Side-chain preferences of a minibinder against lumazine synthase

This site on 6,7-dimethyl-8-ribityllumazine synthase sets nonpolar side chains beside charged residues and the polar backbone of a strand. A binder has to cover that mixed surface while compensating for the water it strips from polar groups. The starting design is an 81-residue minibinder that meets the site mainly through helices 2 and 4. All structures and binding outcomes here are computational predictions, and none comes from an assay.

Target sequence: MNSIALVCGSFHKKEVEEMISHAESEAAECGLEITDVVWVPGSMEAPLATARLLENERIAGVACLGIIEKGQTSHGLAMGQAVIKSLVDLQIGYDKPVGLGIIGPGAEPEHIESRLEPHARAAIKAIQAMIE

Starting binder sequence: SEKYSIEDLEKYMSEITDKDIDDFIQNQKKNIEAFLSFLAKDGKPFTMEDMANNPNLKDLFDSFVRLVKRLVERQKAKEAQ

In silico complex, binder last:
């Protein structure tokens, strides 16, 4: 069974905990074992935590879970774009998949709940597709 | 870092024949587009071409094309074995 890790942003922590439950369910369905769950203060810290996990030869991929709410900061797009670019670049650098399960930055608060499950599951499915 | 056009992305996408690679790239593309969906205007979806033409998103576009190119290269290397 391939081992994977989660990197979880702490903003909207209760909602991210729900995302973790959905990710665990999807990993079980895909035959993947989640061996590490790393919490970070926010999405800007996700790339470093992801890189450290990708260094581990026993970890086949990382899923990043988090929420960037519309109106949280005046820098939401710039921060979000930089984080996603970094996570895409890490896949190339480590030759391992990173699942993109970060909601936002344009998410309206009333639309976050409906996105928790599909975003979490999609991030895990992306990793499963590239595991050899 | 290398700079790419939308035509470069279309070329590399057309070279994908491996189902797992195609599924992964489509999923990554969907996730990026969903992430940027708040930029959609007048009922039109925000696309990779829109991203390629936005100076603030060009670096992300280039990174995505680099990922696609890398996976196409891996596909071709496997086919040569």
């Amino acid at each position: 069974m391939n081992s994977i890790a989660l990197v979880c942003g702490s903003f909207h922590k209760k909602e991210v905990e729900e995302m973790i439950s959905h990710a665990e369910s999807e990993a079980a369905e895909c035959g993947l074992e989640i061996t590490d769950v790393v919490w970070v203060p926010g999405s800007m810290e996700a790339p470093l935590a992801t890189a450290r996990l990708l260094e581990n030869e026993r970890i086949a991929g990382v899923a990043c879970l988090g929420i960037i709410e519309k109106g949280q900061t005046s820098h939401g797009l710039a921060m979000g774009q930089a984080v996603i670019k970094s996570l895409v670049d890490l896949q190339i650098g480590y030759d391992k998949p990173v699942g993109l399960g970060i909601i936002g930055p344009g998410a309206e608060p009333e639309h976050i709940e409906s996105r928790l499950e599909p975003h979490a599951r999609a991030a895990i499915k992306a990793i499963q597709a590239m595991i050899e | 870092s290398e700079k790419y056009s939308i035509e470069d992305l279309e070329k590399y996408m057309s070279e994908i024949t491996d189902k797992d690679i195609d599924d992964f790239i489509q999923n990554q593309k969907k996730n990026i587009e969903a992430f940027l969906s708040f930029l959609a205007k007048d009922g039109k979806p925000f696309t990779m071409e829109d991203m390629a033409n936005n100076p603030n998103l060009k670096d992300l576009f280039d990174s995505f094309v680099r990922l696609v190119k890398r996976l196409v290269e891996r596909q071709k290397a496997k086919e040569a074995q």

Each variant is built on, and compared with, the best design so far, called the baseline. All mutations are in the binder.

Given alanine in place of Asn31 and lysine in place of Arg74, the first variant is expected to surpass the starting design in binding. On helix 2, Ala31 still touches target Leu100, while the hydrogen bond to that residue's backbone passes to binder Asn27. On helix 4, Lys74 keeps the salt bridge to target Asp95 but not the one to Glu132. Neither mutation can be credited alone, and both enter the baseline.

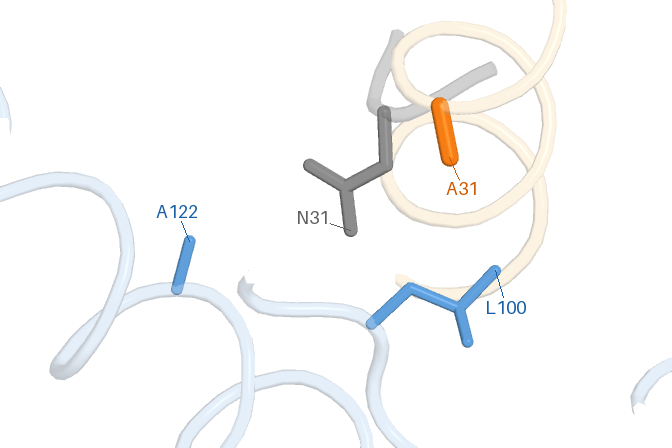
Alanine in place of Asn31 near target Leu100 and Ala122, with the old side chain gray, the new one orange and target residues blue. In every panel, a dashed line is a polar contact in that particular model; a bond that most other predictions lack is treated as absent in the text.

With tryptophan in place of Phe24 and methionine in place of Leu71, predicted affinity goes down. Both positions still meet target Met130, but the larger ring at 24 loses target Pro97. The indole may fit this nonpolar patch less well, although the methionine could also contribute.

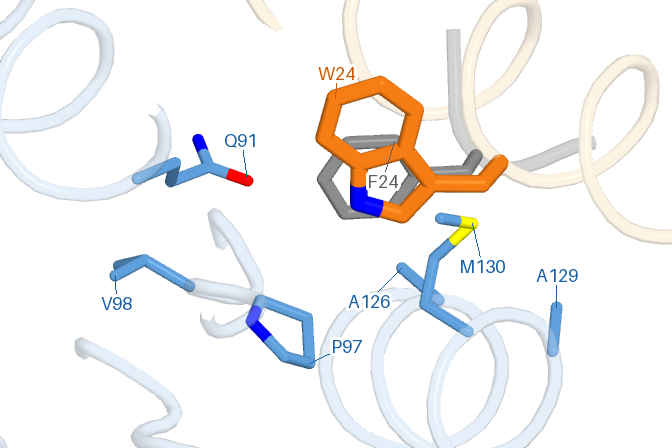
Tryptophan in place of Phe24, near target Pro97, Ala126 and Met130.

The variant with lysine in place of Leu67 is predicted to bind far more weakly than the baseline. This helix 4 leucine lies against target Val88 and Ile92. Lysine trades Val88 for Gln91 and the binder shifts on the target, plausibly because a charge is costly to bury there.

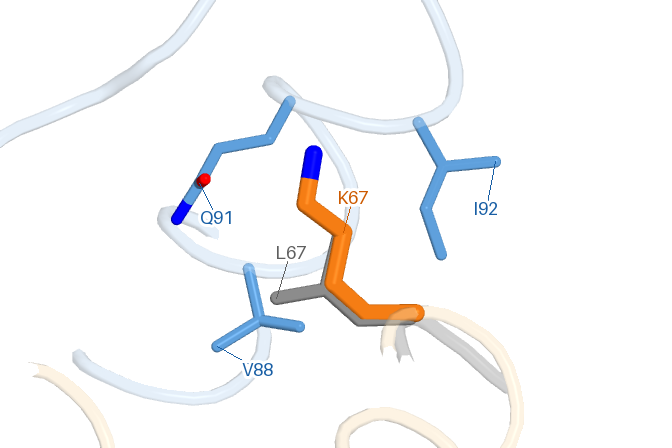
Lysine in place of Leu67, near target Val88, Gln91 and Ile92.

If the binder carries arginine in place of Asp59 and tyrosine in place of Leu60, it is expected to bind much less strongly. Both original helix 4 residues touch target Lys85, and the leucine also meets Ile84. The variant cannot be placed reliably, so charge repulsion and crowding are only possible explanations.

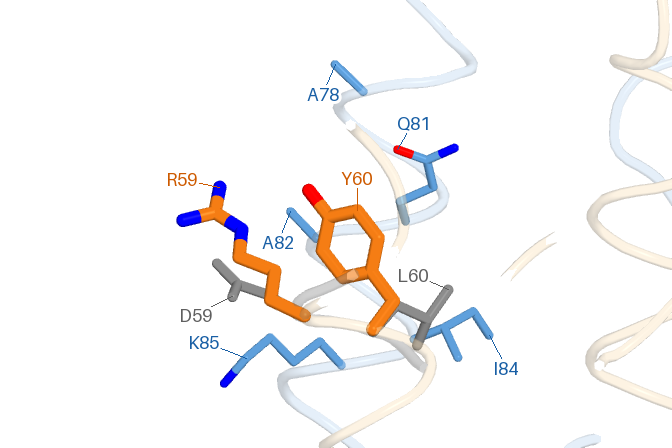
Arginine in place of Asp59 and tyrosine in place of Leu60, near target Gln81, Ile84 and Lys85.

Given glutamate in place of Leu67, the variant is expected to fall short of the baseline. It keeps target Ile92 but, like lysine, loses Val88. The poor showing of both charges suggests that this surface prefers a nonpolar partner.

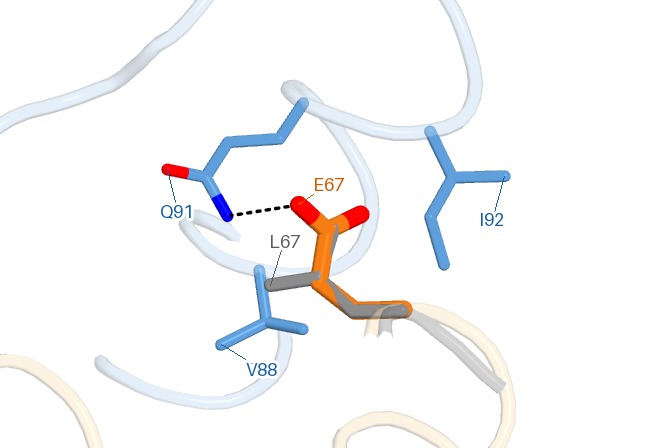
Glutamate in place of Leu67, near target Val88, Gln91 and Ile92.

With glutamate in place of Ile21, computed affinity drops sharply. The isoleucine, on helix 2, rests against target Met130. A carboxylate probably suits that neighbor poorly, though no dependable bound structure is available to confirm it.

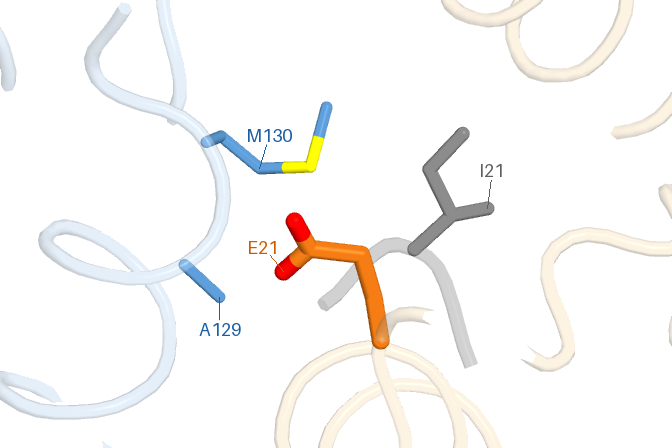
Glutamate in place of Ile21, overlaid on the baseline pose near target Ala129 and Met130.

The variant with valine in place of Gln28 is modelled as binding far more weakly. From helix 2, glutamine hydrogen-bonds to target Gln91 and the Val98 backbone while lying against Leu100. Valine is short and has no polar group, so it loses both bonds and only grazes the target.

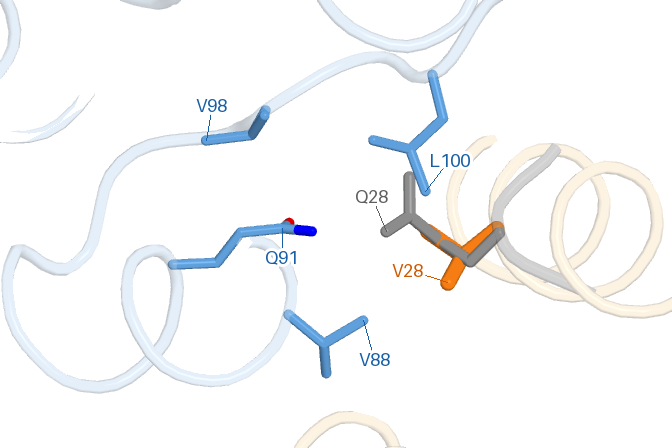
Valine in place of Gln28, near target Gln91, Val98 and Leu100.

If the binder has isoleucine in place of Phe24 and tyrosine in place of Asp59, its predicted binding is much weaker. The original residues touch the target's Pro97 patch and Lys85, respectively. No trustworthy pose emerges, so the loss cannot be traced to either contact.

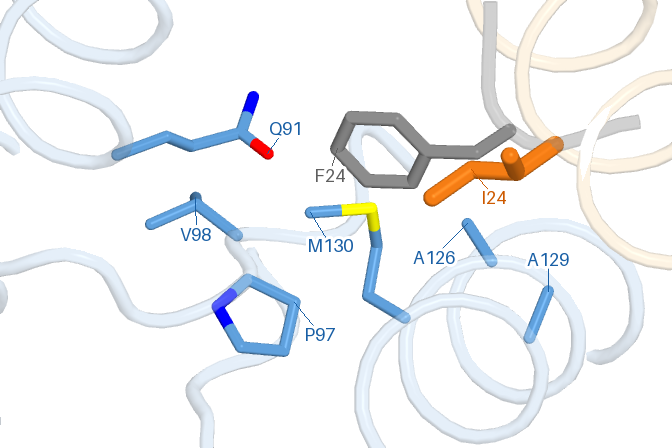
Isoleucine in place of Phe24, near target Pro97, Ala126 and Met130.

Given valine in place of Leu39, the variant is expected to roughly equal the baseline. Either side chain reaches target Leu77 from helix 2, so the extra carbon appears to matter little. Leucine stays.

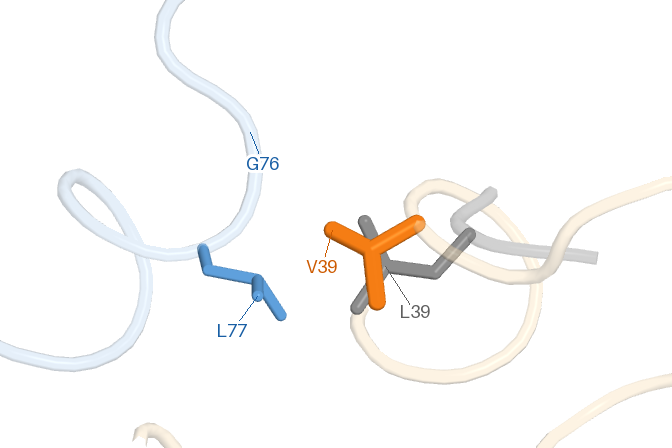
Valine in place of Leu39, near target Gly76 and Leu77.

With tryptophan in place of Gln28, predicted affinity is about level. The hydrogen bond to target Gln91 goes, but the one to the Val98 backbone survives, and the ring adds packing against Leu87 and Val88. The indole NH probably stands in for the amide as a donor, which valine cannot do. The baseline keeps glutamine.

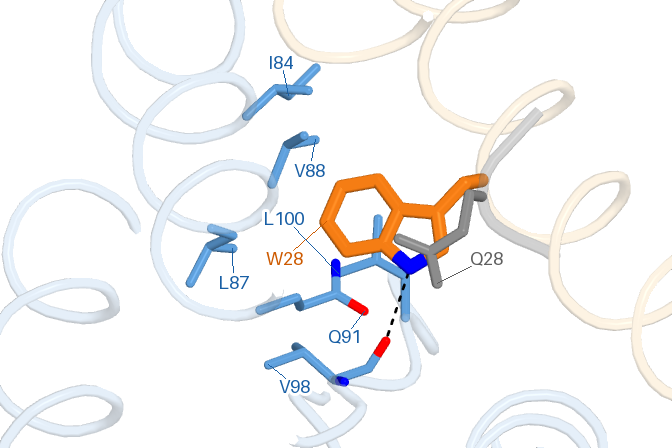
Tryptophan in place of Gln28, near target Leu87, Val88, Gln91, Val98 and Leu100.

The variant with histidine in place of Leu67 is computed to bind more weakly. Histidine retains target Val88 and Ile92 and adds Gln91, so simply reaching these residues is not enough. Its polarity, shared with lysine and glutamate, is the likelier drawback.

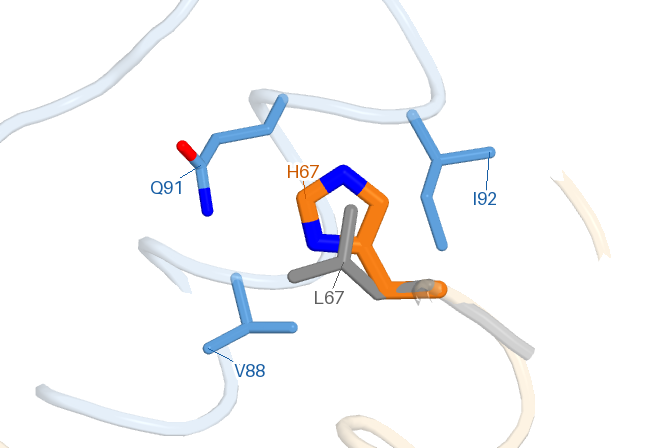
Histidine in place of Leu67, near target Val88, Gln91 and Ile92.

If the binder takes phenylalanine in place of Asp20 and isoleucine in place of Phe24, it is expected to bind far less strongly. Phe20 keeps target Ala129 and adds Glu132. Ile24 gains target Ala129 but loses Gln91 and Met130, and binder Ile21 also parts from Met130. Uncovering that methionine may be costly, though neither mutation is tested alone.

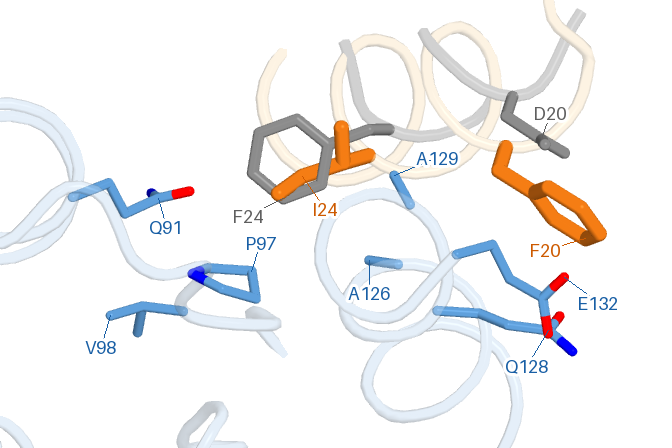
Phenylalanine in place of Asp20 and isoleucine in place of Phe24, near target Pro97, Ala126, Ala129 and Glu132.

Given glutamate in place of Asp20 and phenylalanine in place of Gln28, the variant is expected to fall far short of the baseline. Position 20 still touches target Ala129. Phe28 lies against target Val88, Gln91 and Leu100 but makes neither of glutamine's hydrogen bonds. The contrast with tryptophan points to the missing bond to Val98, although Glu20 may share the blame.

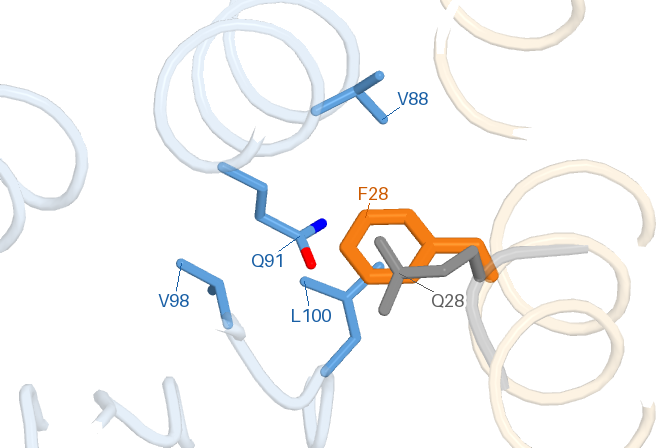
Phenylalanine in place of Gln28, near target Val88, Gln91, Val98 and Leu100.

With serine in place of Asn27, predicted affinity goes up. Serine gives up the hydrogen bond to the target's Leu100 backbone and only brushes Ala122 and Ala126. Farther along helix 2, binder Phe35 exchanges target Leu77 and Gln81 for Ile68 and Gly104. The local contacts do not explain the gain, but a smaller residue may let the helix settle better. Ser27 joins the baseline.

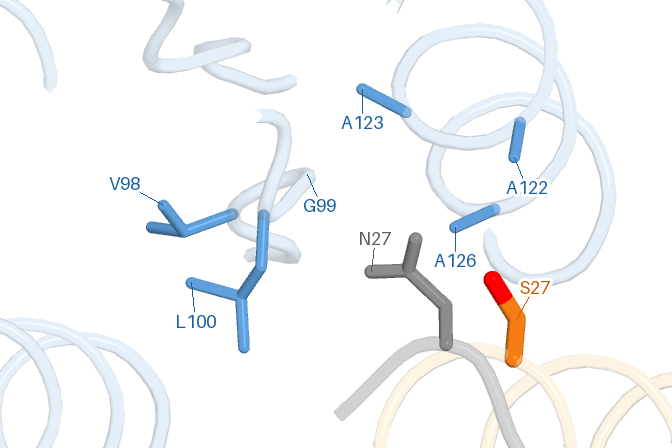
Serine in place of Asn27, near target Leu100, Ala122 and Ala126.

The variant with asparagine in place of Asp20 and phenylalanine in place of Leu36 is predicted to bind more strongly than this new baseline. On helix 2, Leu36 hardly reaches target Leu77, whereas the ring covers both Leu77 and Gly80. Binder Asn56 and Leu57 also close onto that leucine. Asn20 sheds a charge and stays on target Ala129. Fuller packing is a plausible cause, but the two effects are not separated, and both mutations are carried forward.

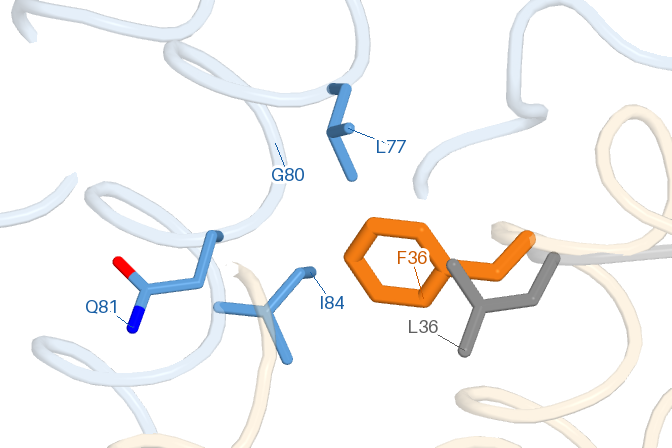
Phenylalanine in place of Leu36, near target Leu77 and Gly80.

If the binder has alanine in place of Leu60, it is expected to bind about as strongly. Alanine keeps target Gln81 and Lys85 and loses Ile84, which binder Phe36 now touches, perhaps in compensation. The mutation is not adopted.

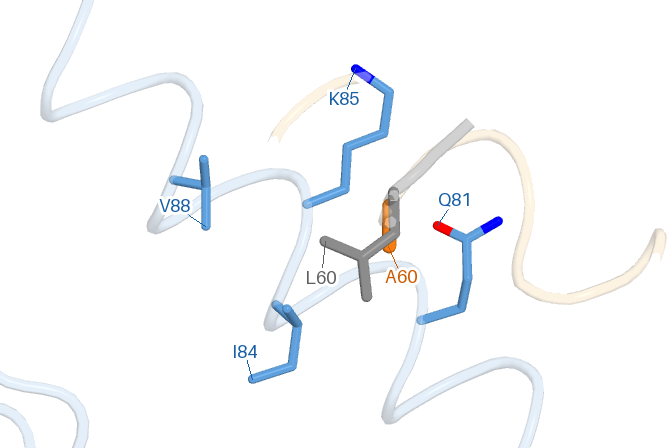
Alanine in place of Leu60, near target Gln81, Ile84 and Lys85.

Given methionine in place of Phe64, the variant is expected to bind on a par with the baseline. Both side chains only skim target Val88, consistent with a minor interface role for this helix 4 position. Phenylalanine remains.

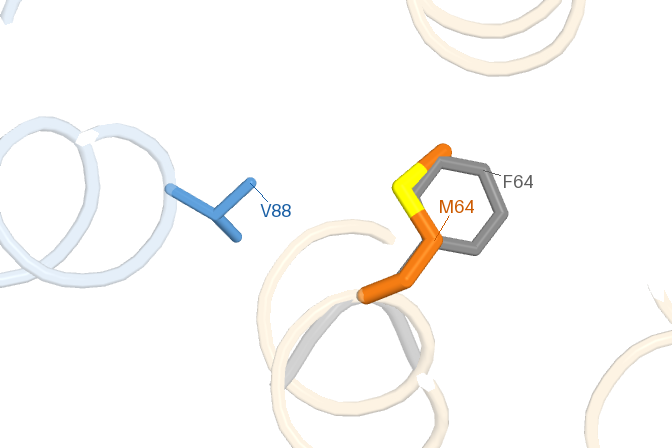
Methionine in place of Phe64, near target Val88.

With asparagine in place of Asp59, computed affinity is essentially flat. The amide still lies against target Lys85, suggesting that a negative charge is unnecessary here. Binder Arg66 loses its salt bridge to target Asp89 without evident cost. Aspartate is retained.

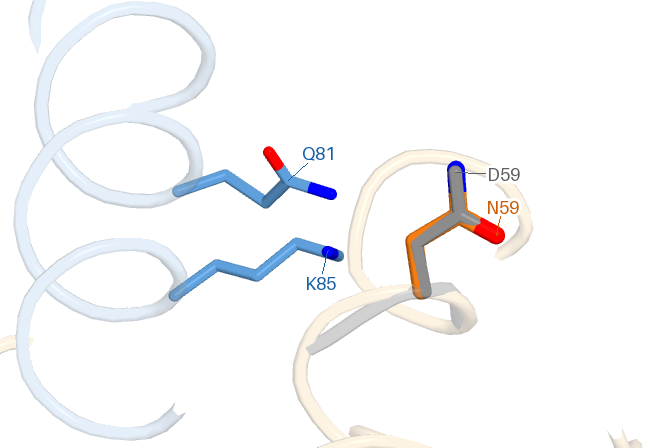
Asparagine in place of Asp59, near target Gln81 and Lys85.

The variant with tyrosine in place of Phe35 is modelled as binding about as well as the baseline. The ring keeps its neighbors and gains a hydrogen bond to the backbone of target Gly76. That bond may only repay the cost of removing water from the hydroxyl, and the baseline is unchanged.

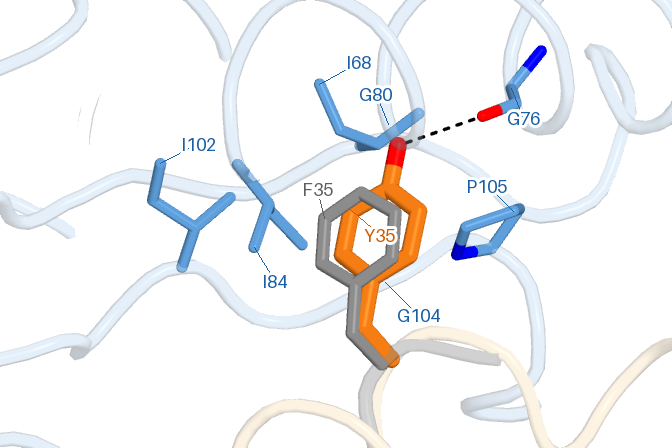
Tyrosine in place of Phe35, near target Ile68, Gly76, Ile84 and Pro105.

The best design overall carries Asn20, Ser27, Ala31, Phe36 and Lys74, and it is predicted to bind far more strongly than the starting design.

Final binder sequence: SEKYSIEDLEKYMSEITDKNIDDFIQSQKKAIEAFFSFLAKDGKPFTMEDMANNPNLKDLFDSFVRLVKRLVEKQKAKEAQ

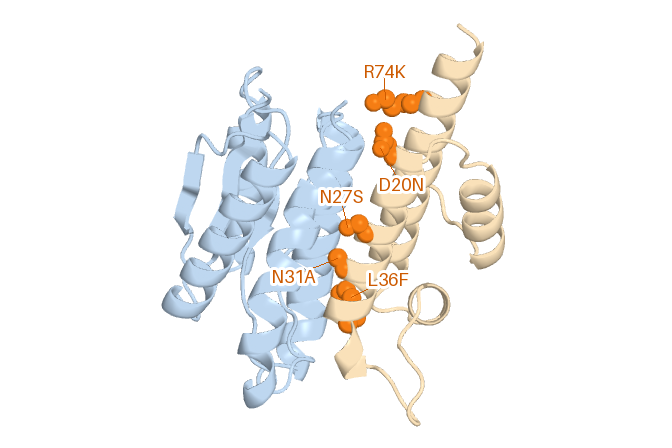
The final complex, with the target pale blue, the binder pale orange and side chains that differ from the start as orange spheres.

The predictions favor a largely nonpolar binder face around a hydrogen-bond donor at position 28, either glutamine or tryptophan, that reaches the backbone of target Val98. They favor Ile21 and Phe24 against target Met130, although Phe24 is only ever changed alongside another residue, and Leu67 against target Val88 and Ile92. Aromatic rings at 35 and 36 suit the surface around target Gly80, and small residues suit 27 and 31, with the evidence for 31 and 36 coming from paired mutations. Positions 39, 59, 60 and 64 tolerate the conservative or smaller replacements tried. The predictions disfavor a negative charge at 21, polar or charged side chains at 67, residues at 28 that cannot hydrogen-bond, and arginine at 59 combined with tyrosine at 60.